# Fitting an antibody to an acidic surface

This site poses a problem of charge and shape. Aspartates and glutamates lie among small hydrophobic patches and exposed backbone, so a binder must pack closely while replacing the hydrogen bonds that polar groups would otherwise make with water. The target is a regulator of ribonuclease activity B domain-containing protein from Gammaproteobacteria, and the binder is an antibody Fv.

Target sequence: MNFPDDTDGDVLRSLDESGFDFSKPTTIDFNIDFVSWPPHPDAISKLKEFAGAVEIYEPDEEYSGYVLFNIHQILSYELVIDTQENVTTLMAEYGGVCESWGVFS

Starting Fv: VH: QVQLVQSGAEVKKPGASVKVSCKAFGYTFAGYSMHWVRQAPGQGLEWVGWISYRSGLTKYAQKFQGRVTMTRDTSISTAYMELSRLRSDDTAVYYCARANYLNFVYFFNVWGQGTMVTVSS VL: DIQMTQSPSSVSASVGDRVTIACRASQDIGNGLNWYQQRPGKAPQLLIYAANFLQSGVPSRFSGSGSGTDFTLTINSLQPEDFATYYCQQGSGRPTTFGGGTKLEIK

Co-folded model of the target and the binder:
């Protein structure tokens, strides 16, 4: 498969080379980083409206906090780009960015 | 060919500021986050911070909070790091590094040549 | 921050030798361990990402293994160009952190 030459295309290319099955729906995890912790409660409410449920990972002495959500769909470049752009736009006023995603079997 | 080219060496006095540039060639600059990593003479590598490719959001290591600013100009494919209120222990080679990831594991697959910043009285 | 401990701090070896370098994380980082080579006066270069993935253009004599807290870089037939300093880096936690380095010297 041919993917654009950017961060997201590189991830998809790596998955393709590893034999990932793009023909079946899969769980796609998206990570949201925030400039400050905790994120505003309205940010969390809006994410839940978007994704149904979120997982909140509190910071500790070694890790920054982050928020995770997932969707279950056919993985594609357009899907991951649109999801990250929409969520980043939604989170911008709260200092959040959706910059990474992953799939786990 | 993919490369990052940094501005030249700087000699500064304590209390001054320095701004290092990092120009990208051979790839879509706006499609990758940029990190900054420094290395004091004879020492290991220390992460300074990053700037997001999606939004330009920045995050810095705690020890640099309030003294570092990372910016970018996508129209000229250039990232910048400015460090203020310089001290002698800021003497280091400063690298820009293009980040990528796989399943939330971040790694630096392209590095600039480094910029030596020397802070001396 | 997650502390990364490399061992040994230096190793002497000959061309053709097999060399193993260890890296230990203070917390479980899954497969979030990367390896870099740095030649004197040069920037670091990525060798291995996510524990065992070989970066494009890196010779197959380099390999990585491990997960959780204990990781290993192996060089299977040491070449003259392999004499450098090697760093591990954890890419799972924030902030990302580097090991102290292992200097590989010609015997």
């Amino acid at each position: 498969m041919n993917f654009p030459d950017d961060t997201d295309g590189d991830v998809l290319r790596s998955l393709d080379e590893s034999g990932f099955d793009f023909s079946k729906p899969t769980t796609i995890d998206f990570n949201i980083d925030f400039v400050s912790w905790p994120p505003h409660p309205d940010a969390i409410s809006k994410l839940k409206e978007f994704a149904g449920a979120v997982e909140i990972y509190e910071p500790d002495e070694e890790y920054s906090g982050y928020v995770l959500f997932n969707i279950h769909q056919i993985l594609s470049y357009e899907l991951v780009i649109d999801t990250q752009e929409n969520v980043t736009t939604l989170m911008a006023e709260y200092g959040g960015v959706c910059e990474s995603w992953g799939v786990f079997s | 060919q993919v490369q990052l080219v940094q501005s030249g060496a700087e000699v500064k006095k304590p209390g001054a500021s320095v701004k290092v540039s990092c120009k990208a060639f051979g790839y879509t600059f706006a499609g990758y986050s940029m990190h900054w990593v420094r290395q004091a003479p004879g020492q290991g590598l220390e992460w300074v911070g990053w700037i997001s490719y999606r939004s330009g959001l920045t995050k810095y290591a705690q020890k640099f909070q309030g003294r570092v600013t990372m910016t970018r100009d996508t129209s000229i494919s250039t990232a910048y790091m400015e460090l203020s209120r310089l001290r002698s222990d800021d003497t280091a080679v400063y690298y820009c590094a293009r980040a990528n990831y796989l399943n939330f594991v971040y790694f630096f697959n392209v590095w600039g040549q480094g910029t030596m910043v020397t802070v001396s009285s | 921050d997650i502390q990364m401990t490399q061992s040994p701090s230096s190793v002497s070896a000959s061309v053709g030798d097999r060399v193993t370098i260890a890296c230990r994380a203070s917390q479980d980082i899954g497969n979030g361990l990367n390896w870099y080579q740095q030649r004197p006066g040069k920037a670091p270069q990525l060798l291995i990402y996510a524990a065992n993935f070989l970066q494009s253009g890196v010779p197959s004599r380099f390999s990585g293994s491990g997960s959780g807290t204990d990781f290993t870089l192996t060089i299977n037939s040491l070449q003259p160009e392999d004499f450098a300093t090697y760093y591990c880096q954890q890419g799972s936690g924030r902030p990302t952190t580097f090991g102290g380095g292992t200097k590989l010297e010609i015997k």

Every structure and outcome here reflects a computed view of the interface, not a laboratory measurement. Numbering is sequential along each chain. Each variant is compared with the parent sequence, the best design so far, and mutations carry forward only where stated.

## The heavy-chain loops

Does the variant with heavy-chain Tyr32 to Ile and Tyr101 to Arg bind less well than the parent sequence?

Result: Yes, it is predicted to bind far less well. In the parent, Tyr32 packs along target Asp5, Asp6, Thr7 and Asp10, while Tyr101 rests against target Thr7, Val11 and Ser100 and hydrogen-bonds to Trp101. The variant cannot be placed reliably, and neither mutation can be blamed alone.

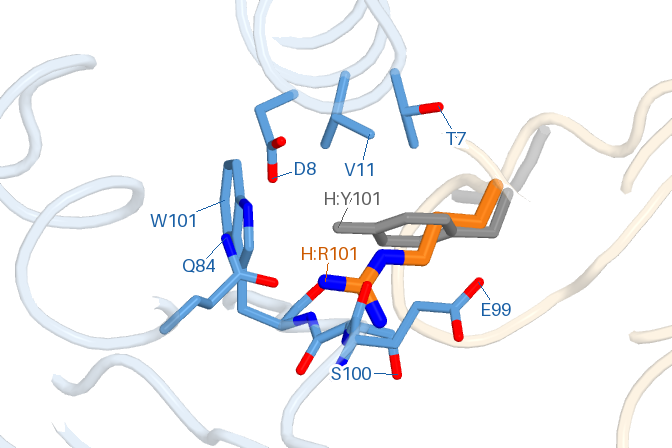
Heavy-chain Tyr101 to Arg is laid onto the parent's pose near target Thr7, Val11 and Trp101, with the old side chain gray, the new one orange and target residues blue. In every panel, a dashed line is a polar contact in that particular model; some don't hold up in repeat predictions, and the text doesn't count them.

If you try heavy-chain Tyr32 to Lys, what outcome do you anticipate?

Result: A large predicted decline. Lysine forms a salt bridge with target Asp8 and hydrogen bonds to Gln84 and Glu99, but abandons Asp6 and Asp10. Neighbouring heavy-chain Gly31 also loses its backbone hydrogen bonds to target Thr7. Complementary charge apparently cannot replace the ring's fit.

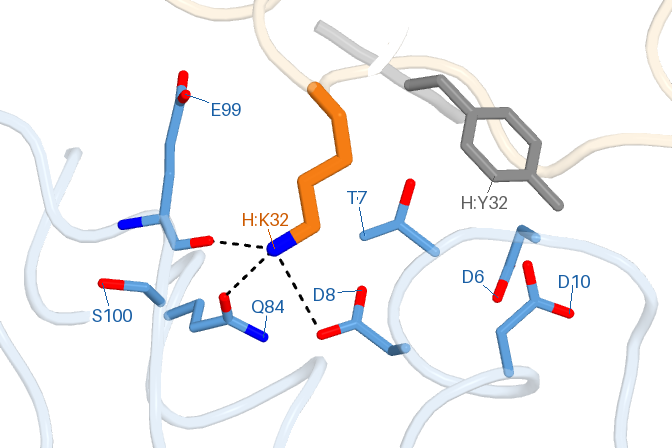
Heavy-chain Tyr32 to Lys is shown with target Asp6, Thr7, Asp8 and Asp10.

What is the predicted effect of heavy-chain Leu102 to Asn on binding?

Result: Negligible. This CDR-H3 leucine only grazes Val11 and Ser14 on a target helix, and asparagine only grazes Ser14, so there is probably little to lose.

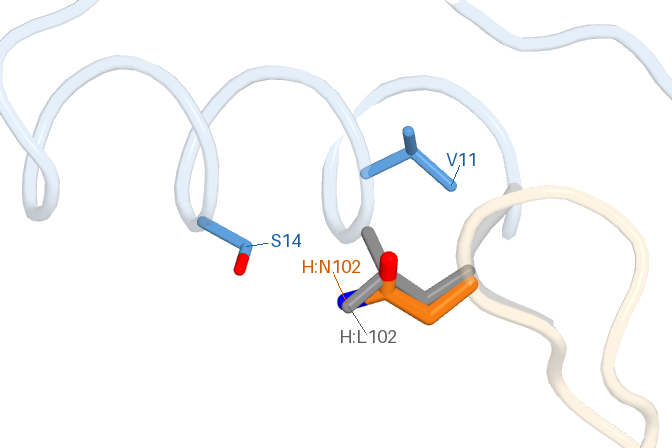
Heavy-chain Leu102 to Asn appears beside target Val11 and Ser14.

Suppose someone mutates heavy-chain Trp50 to Tyr. Is that an upgrade?

Result: No, the prediction is more of a wash. The CDR-H2 tryptophan lies against target Glu99, whereas the smaller tyrosine just brushes Glu99 and Asp33. That packing seems dispensable.

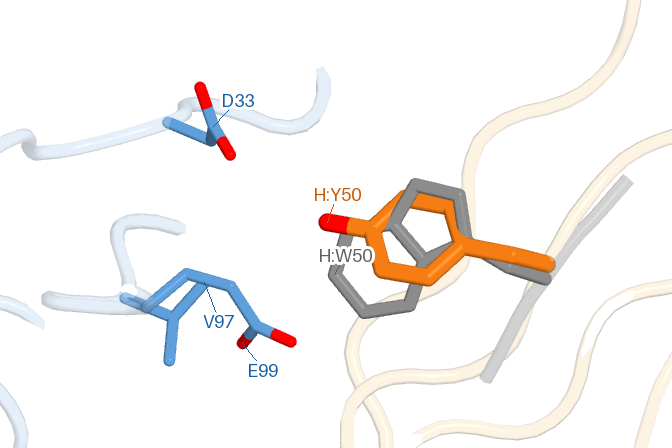
Heavy-chain Trp50 to Tyr is shown with target Asp33, Val97 and Glu99.

If we introduce heavy-chain Ala99 to Gly, should we expect the binder to improve?

Result: Yes, improvement is expected. This CDR-H3 alanine has no consistent target contact, and glycine scarcely reaches target Thr7. Elsewhere, heavy-chain Tyr106 gains packing against target Ser100, heavy-chain Arg54 trades a hydrogen bond to target Cys98 for one to Glu99, and heavy-chain Ser33 loses its bond to that glutamate. Removing the methyl group may let the surrounding loops settle differently. This variant becomes the parent sequence.

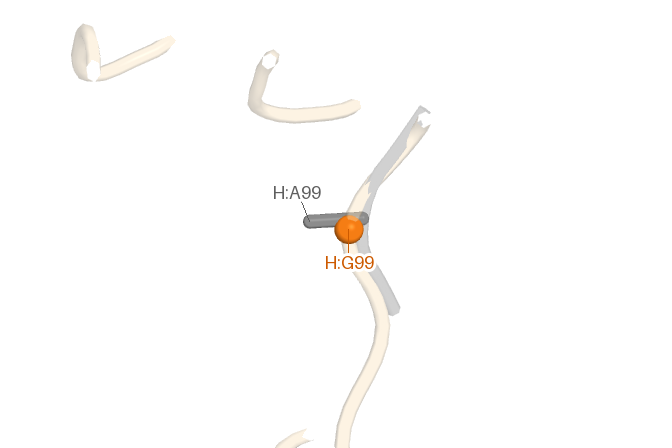
Heavy-chain Ala99 to Gly is shown with no target residue close enough to draw.

What is the expected outcome of heavy-chain Tyr32 to Pro, relative to the parent sequence?

Result: Binding is likely to be severely impaired. Proline keeps only a faint contact with target Thr7 and loses tyrosine's hydrogen bonds to Asp6 and Asp10. The backbone-to-backbone bond between heavy-chain Gly31 and target Thr7 also disappears, suggesting that proline distorts CDR-H1 as well as removing its aromatic surface.

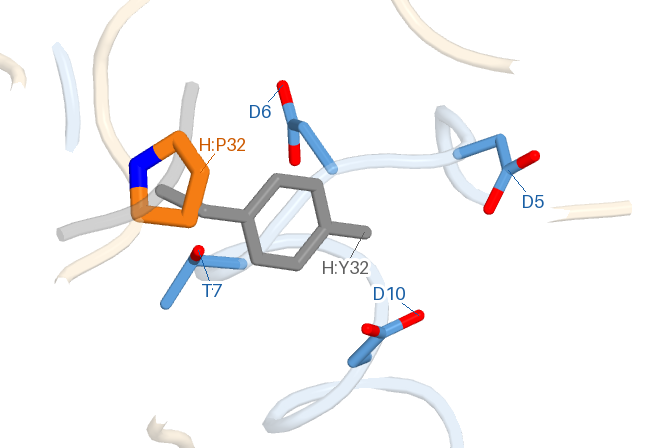
Heavy-chain Tyr32 to Pro appears with target Asp5, Asp6, Thr7 and Asp10.

## CDR-H1, CDR-H2 and the light chain

Does the variant with heavy-chain Gly31 to Asp and light-chain Gln27 to Phe bind less well than the parent sequence?

Result: No, it is predicted to bind better. Asp31 keeps glycine's backbone bonds to target Thr7 and adds packing against Asp6, despite their like charges. In CDR-L1, Phe27 covers target Glu62 and Tyr63, where glutamine meets only Glu62. Light-chain Phe53 also gains contact with target Ser18. Broader packing may explain the gain, but neither mutation is isolated. Both join the parent sequence.

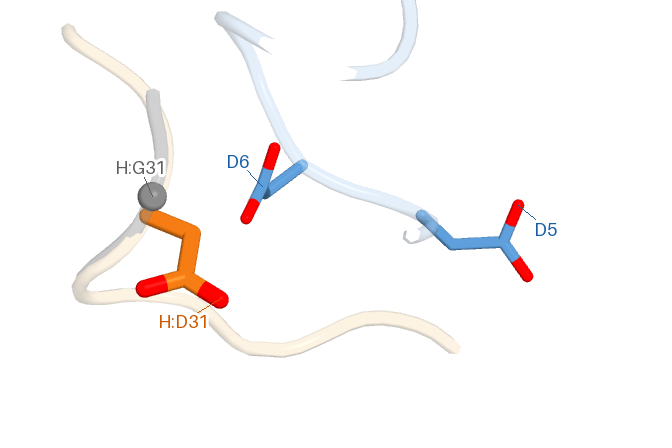
Heavy-chain Gly31 to Asp is shown beside target Asp5 and Asp6.

What would you anticipate from heavy-chain Leu57 to Val?

Result: Essentially no change in predicted binding. This CDR-H2 leucine sits on target Phe34, Val35 and Val97, and the shorter valine still reaches the latter two. Heavy-chain Lys59 exchanges a hydrogen bond to target Phe34 for a salt bridge with Asp33, which may help compensate.

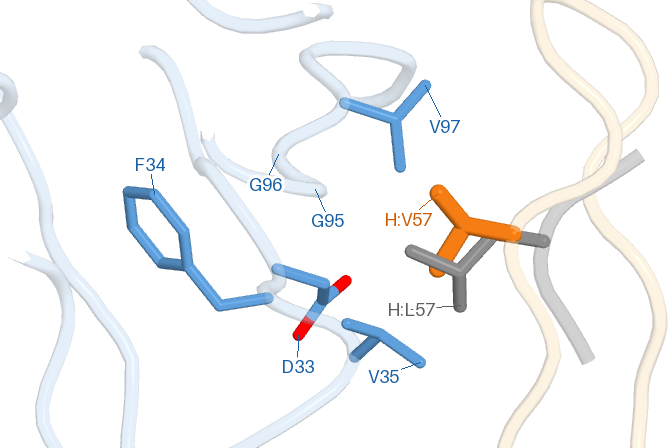
Heavy-chain Leu57 to Val appears with target Phe34, Val35 and Val97.

Which verdict describes the predicted binding consequence of heavy-chain Leu57 to Tyr?

Result: None. Tyrosine leaves target Phe34 but keeps Val35 and Val97, extends over Gly95 and Gly96, and hydrogen-bonds to the Ala92 backbone. The patch seems to accept this ring without rewarding its extra reach.

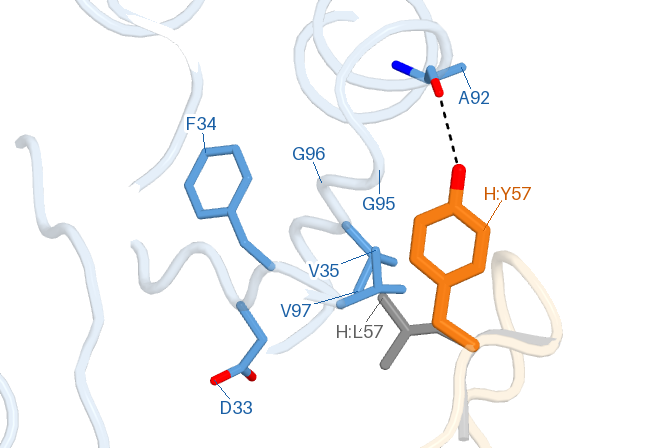
Heavy-chain Leu57 to Tyr is shown with target Val35, Ala92, Gly95 and Val97.

Suppose we combine heavy-chain Asp31 to Thr with light-chain Phe27 to Tyr. Is that an upgrade?

Result: No, it is modelled as a wash. Thr31 preserves the contacts with target Asp6 and Thr7 without the like-charge pairing, while Tyr27 keeps target Glu62 but loses Tyr63. The effects may both be small, or they may cancel.

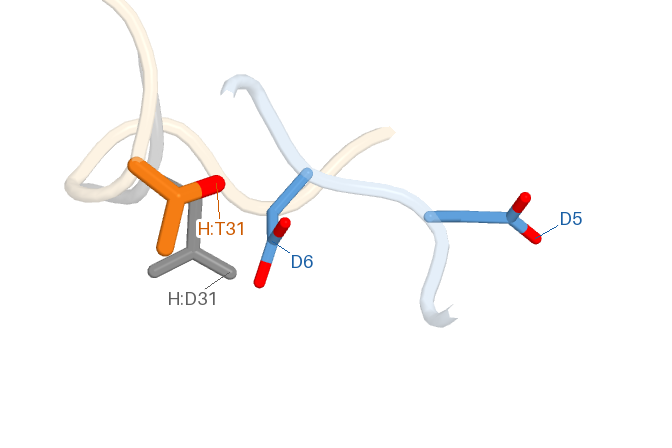
Heavy-chain Asp31 to Thr appears beside target Asp5 and Asp6.

Should we expect heavy-chain Leu57 to Trp to improve the binder?

Result: No, expect a decline. Tryptophan keeps target Phe34 and Val35 but shifts from Val97 to Asp33. Heavy-chain Tyr53 and Arg54 lose their backbone hydrogen bonds to target Glu99, so the bulky indole may be displacing CDR-H2.

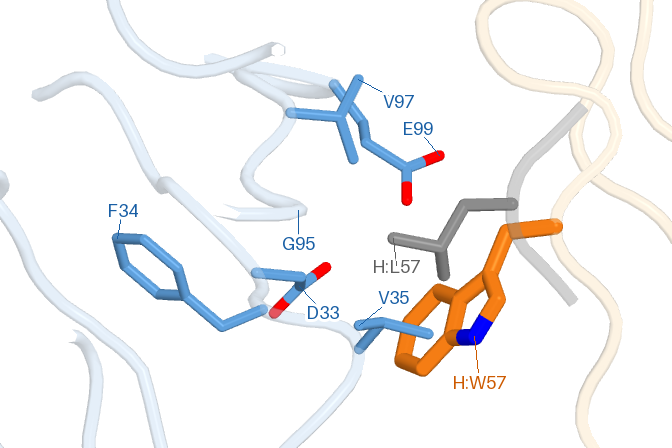
Heavy-chain Leu57 to Trp is shown with target Asp33, Val35, Val97 and Glu99.

How is light-chain Arg94 to Tyr expected to compare with the parent sequence?

Result: Binding is likely comparable. This CDR-L3 position loses its salt bridge to target Asp33, and its backbone hydrogen bonding moves from target Glu62 to Ser64. Heavy-chain Lys59 takes over the pairing with Asp33, which plausibly cushions the loss.

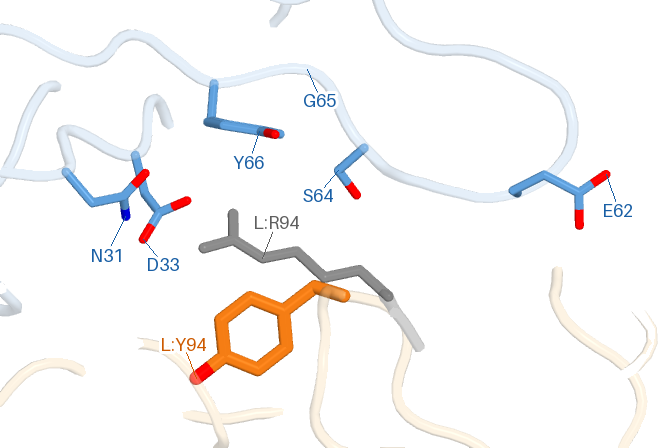
Light-chain Arg94 to Tyr appears with target Asp33, Glu62 and Ser64.

## CDR-H3 and the surrounding loops

Does the heavy-chain Phe104 to Tyr variant bind less well than the parent sequence?

Result: Yes, it is predicted to bind less well. The phenylalanine nestles among target Asp29, Phe30, Asn31, Leu68 and the loop around Trp101. Tyrosine adds hydrogen bonds to the backbone of target Asp29 and Asn31 but loses Phe30 and Leu68. The hydroxyl probably keeps the ring from seating as snugly.

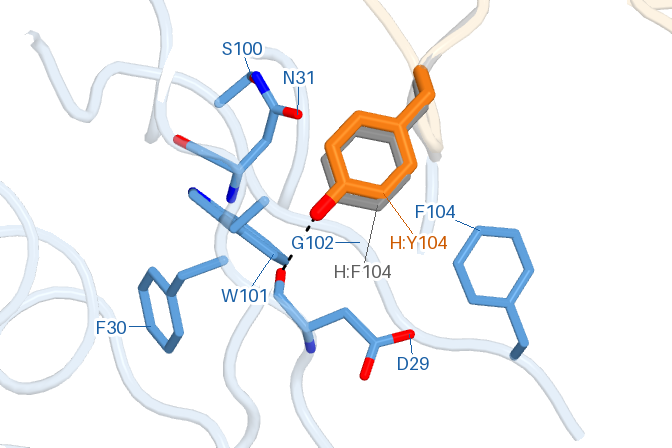
Heavy-chain Phe104 to Tyr is shown with target Asp29, Phe30, Asn31 and Trp101.

If you try heavy-chain Asn100 to Trp with light-chain Phe27 to Ser, what do you anticipate?

Result: A large decline in predicted binding. Trp100 gives up asparagine's hydrogen bond to target Asp10, instead lying against Asp10, Val11 and Ser14 and bonding to the Thr7 backbone. Ser27 loses the packing against target Glu62 and hardly reaches Tyr63. Heavy-chain Leu102 and Phe104 lose contacts too. Crowding at the helix, reduced light-chain packing or both could be responsible.

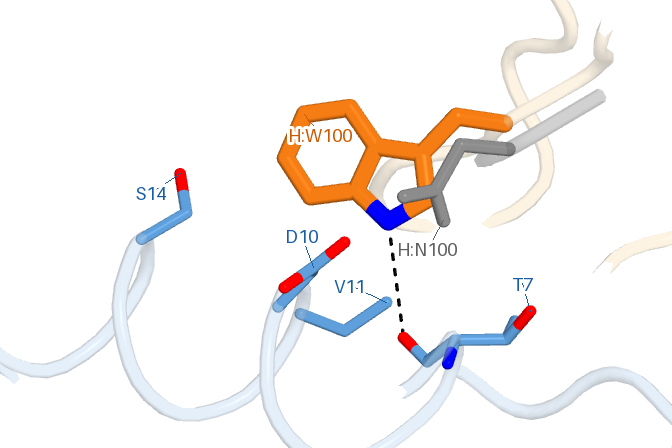
Heavy-chain Asn100 to Trp appears with target Thr7, Asp10, Val11 and Ser14.

What is predicted for heavy-chain Leu57 to Val together with heavy-chain Asn103 to Arg?

Result: Decline. Val57 again keeps target Val35 and Val97, and since it is neutral alone, suspicion falls on Arg103. Arginine retains asparagine's hydrogen bond to the target Val103 backbone but moves its packing from target Phe104 to Ser105. Next door, heavy-chain Phe104 loses target Leu68, hinting that the longer side chain unsettles CDR-H3.

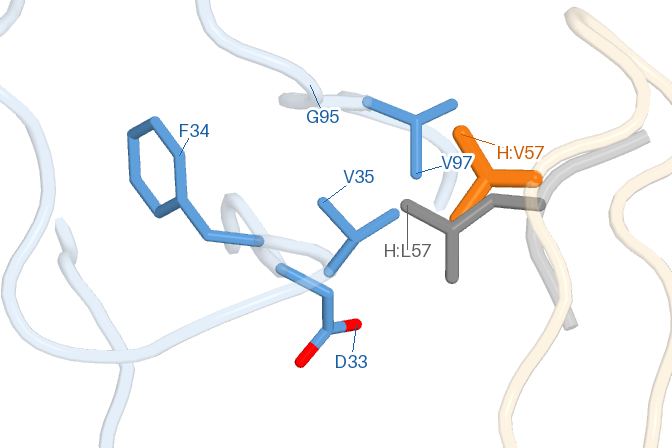
Heavy-chain Leu57 to Val is shown with target Phe34, Val35 and Val97.

Suppose someone pairs heavy-chain Asp31 to Pro with heavy-chain Asn100 to Phe. Is that an upgrade?

Result: No, it is a large predicted downgrade. In the parent, the Asp31 backbone bonds to target Thr7, and Asn100 bonds to target Asp10. Proline lacks a backbone NH and phenylalanine lacks a polar side chain, so either could disrupt these bonds. With no trustworthy structure for the variant, the cause remains open.

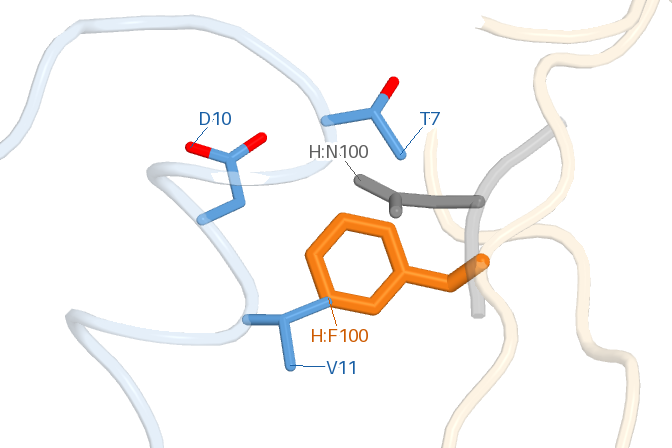
Heavy-chain Asn100 to Phe appears with target Thr7, Asp10 and Val11.

If we introduce heavy-chain Tyr101 to Arg alone, should we expect improvement?

Result: No, a decline is expected. Arginine gains a salt bridge to target Asp8 and keeps much of tyrosine's packing, but loses target Thr7 and the hydrogen bond to the Trp101 side chain. Heavy-chain Phe104 and Tyr106 also lose packing. The tyrosine's fit appears to be worth more than the added charge pair.

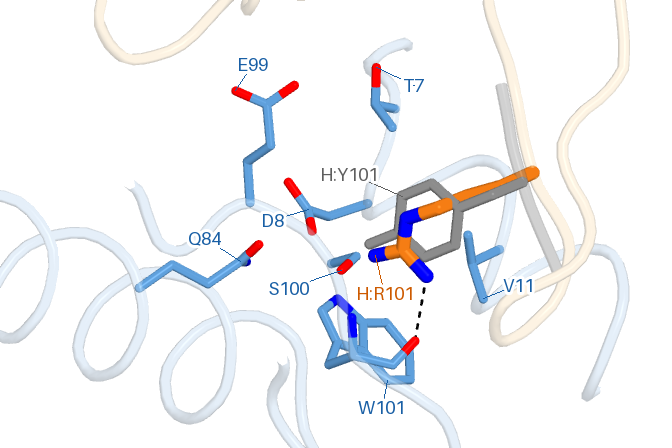
Heavy-chain Tyr101 to Arg is shown with target Thr7, Asp8, Val11 and Trp101.

What outcome is expected for heavy-chain Tyr32 to Phe with heavy-chain Asn103 to Asp?

Result: Binding is likely comparable to that of the parent sequence. Phe32 loses the hydrogen bonds to target Asp6 and Asp10 but lays its ring along Asp5, Asp6 and Thr7. Asp103 reproduces asparagine's contacts with target Val103 and Phe104. Set beside the lysine and proline variants, this suggests that the ring at heavy-chain position 32 matters more than its hydroxyl.

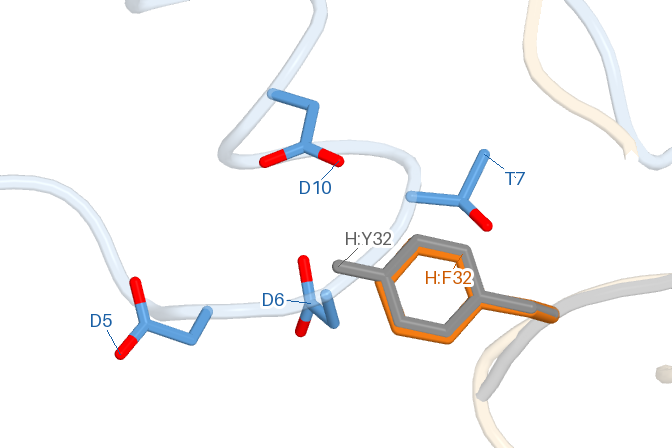
Heavy-chain Tyr32 to Phe appears with target Asp5, Asp6, Thr7 and Asp10.

## The whole interface

The best design carries heavy-chain Gly31 to Asp, heavy-chain Ala99 to Gly and light-chain Gln27 to Phe. It is predicted to bind far better than the starting Fv, and its interface is modelled with confidence.

Final Fv: VH: QVQLVQSGAEVKKPGASVKVSCKAFGYTFADYSMHWVRQAPGQGLEWVGWISYRSGLTKYAQKFQGRVTMTRDTSISTAYMELSRLRSDDTAVYYCARGNYLNFVYFFNVWGQGTMVTVSS VL: DIQMTQSPSSVSASVGDRVTIACRASFDIGNGLNWYQQRPGKAPQLLIYAANFLQSGVPSRFSGSGSGTDFTLTINSLQPEDFATYYCQQGSGRPTTFGGGTKLEIK

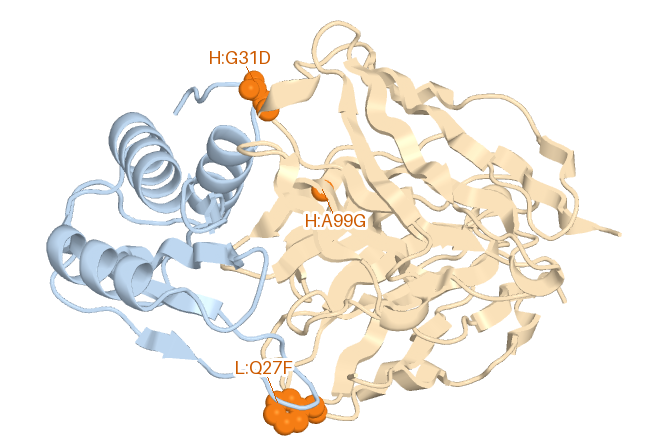
The final complex shows the target in pale blue and the binder in pale orange, with side chains that differ from the start as orange spheres.

The predictions favor an interface carried by heavy-chain aromatics: a ring at position 32 against target Asp6 and Thr7, tyrosine at 101 between target Val11 and Trp101, and phenylalanine at 104 reaching target Phe30 and Leu68. Around these, the heavy chain does well with glycine at 99 and a compact polar residue at 103. Asparagine at heavy-chain 100 also looks worth keeping, though that evidence comes only from paired mutations.

Heavy-chain position 57 is more permissive, accepting leucine, valine or tyrosine. Aspartate or threonine at heavy-chain 31 is favored in combination with an aromatic at light-chain 27.

The predictions argue against lysine or proline at heavy-chain 32, tryptophan at 57, arginine at 101 or 103, and tyrosine at 104. Acidic as this target is, they favor close packing and intact backbone hydrogen bonds over positive charge added at the expense of fit.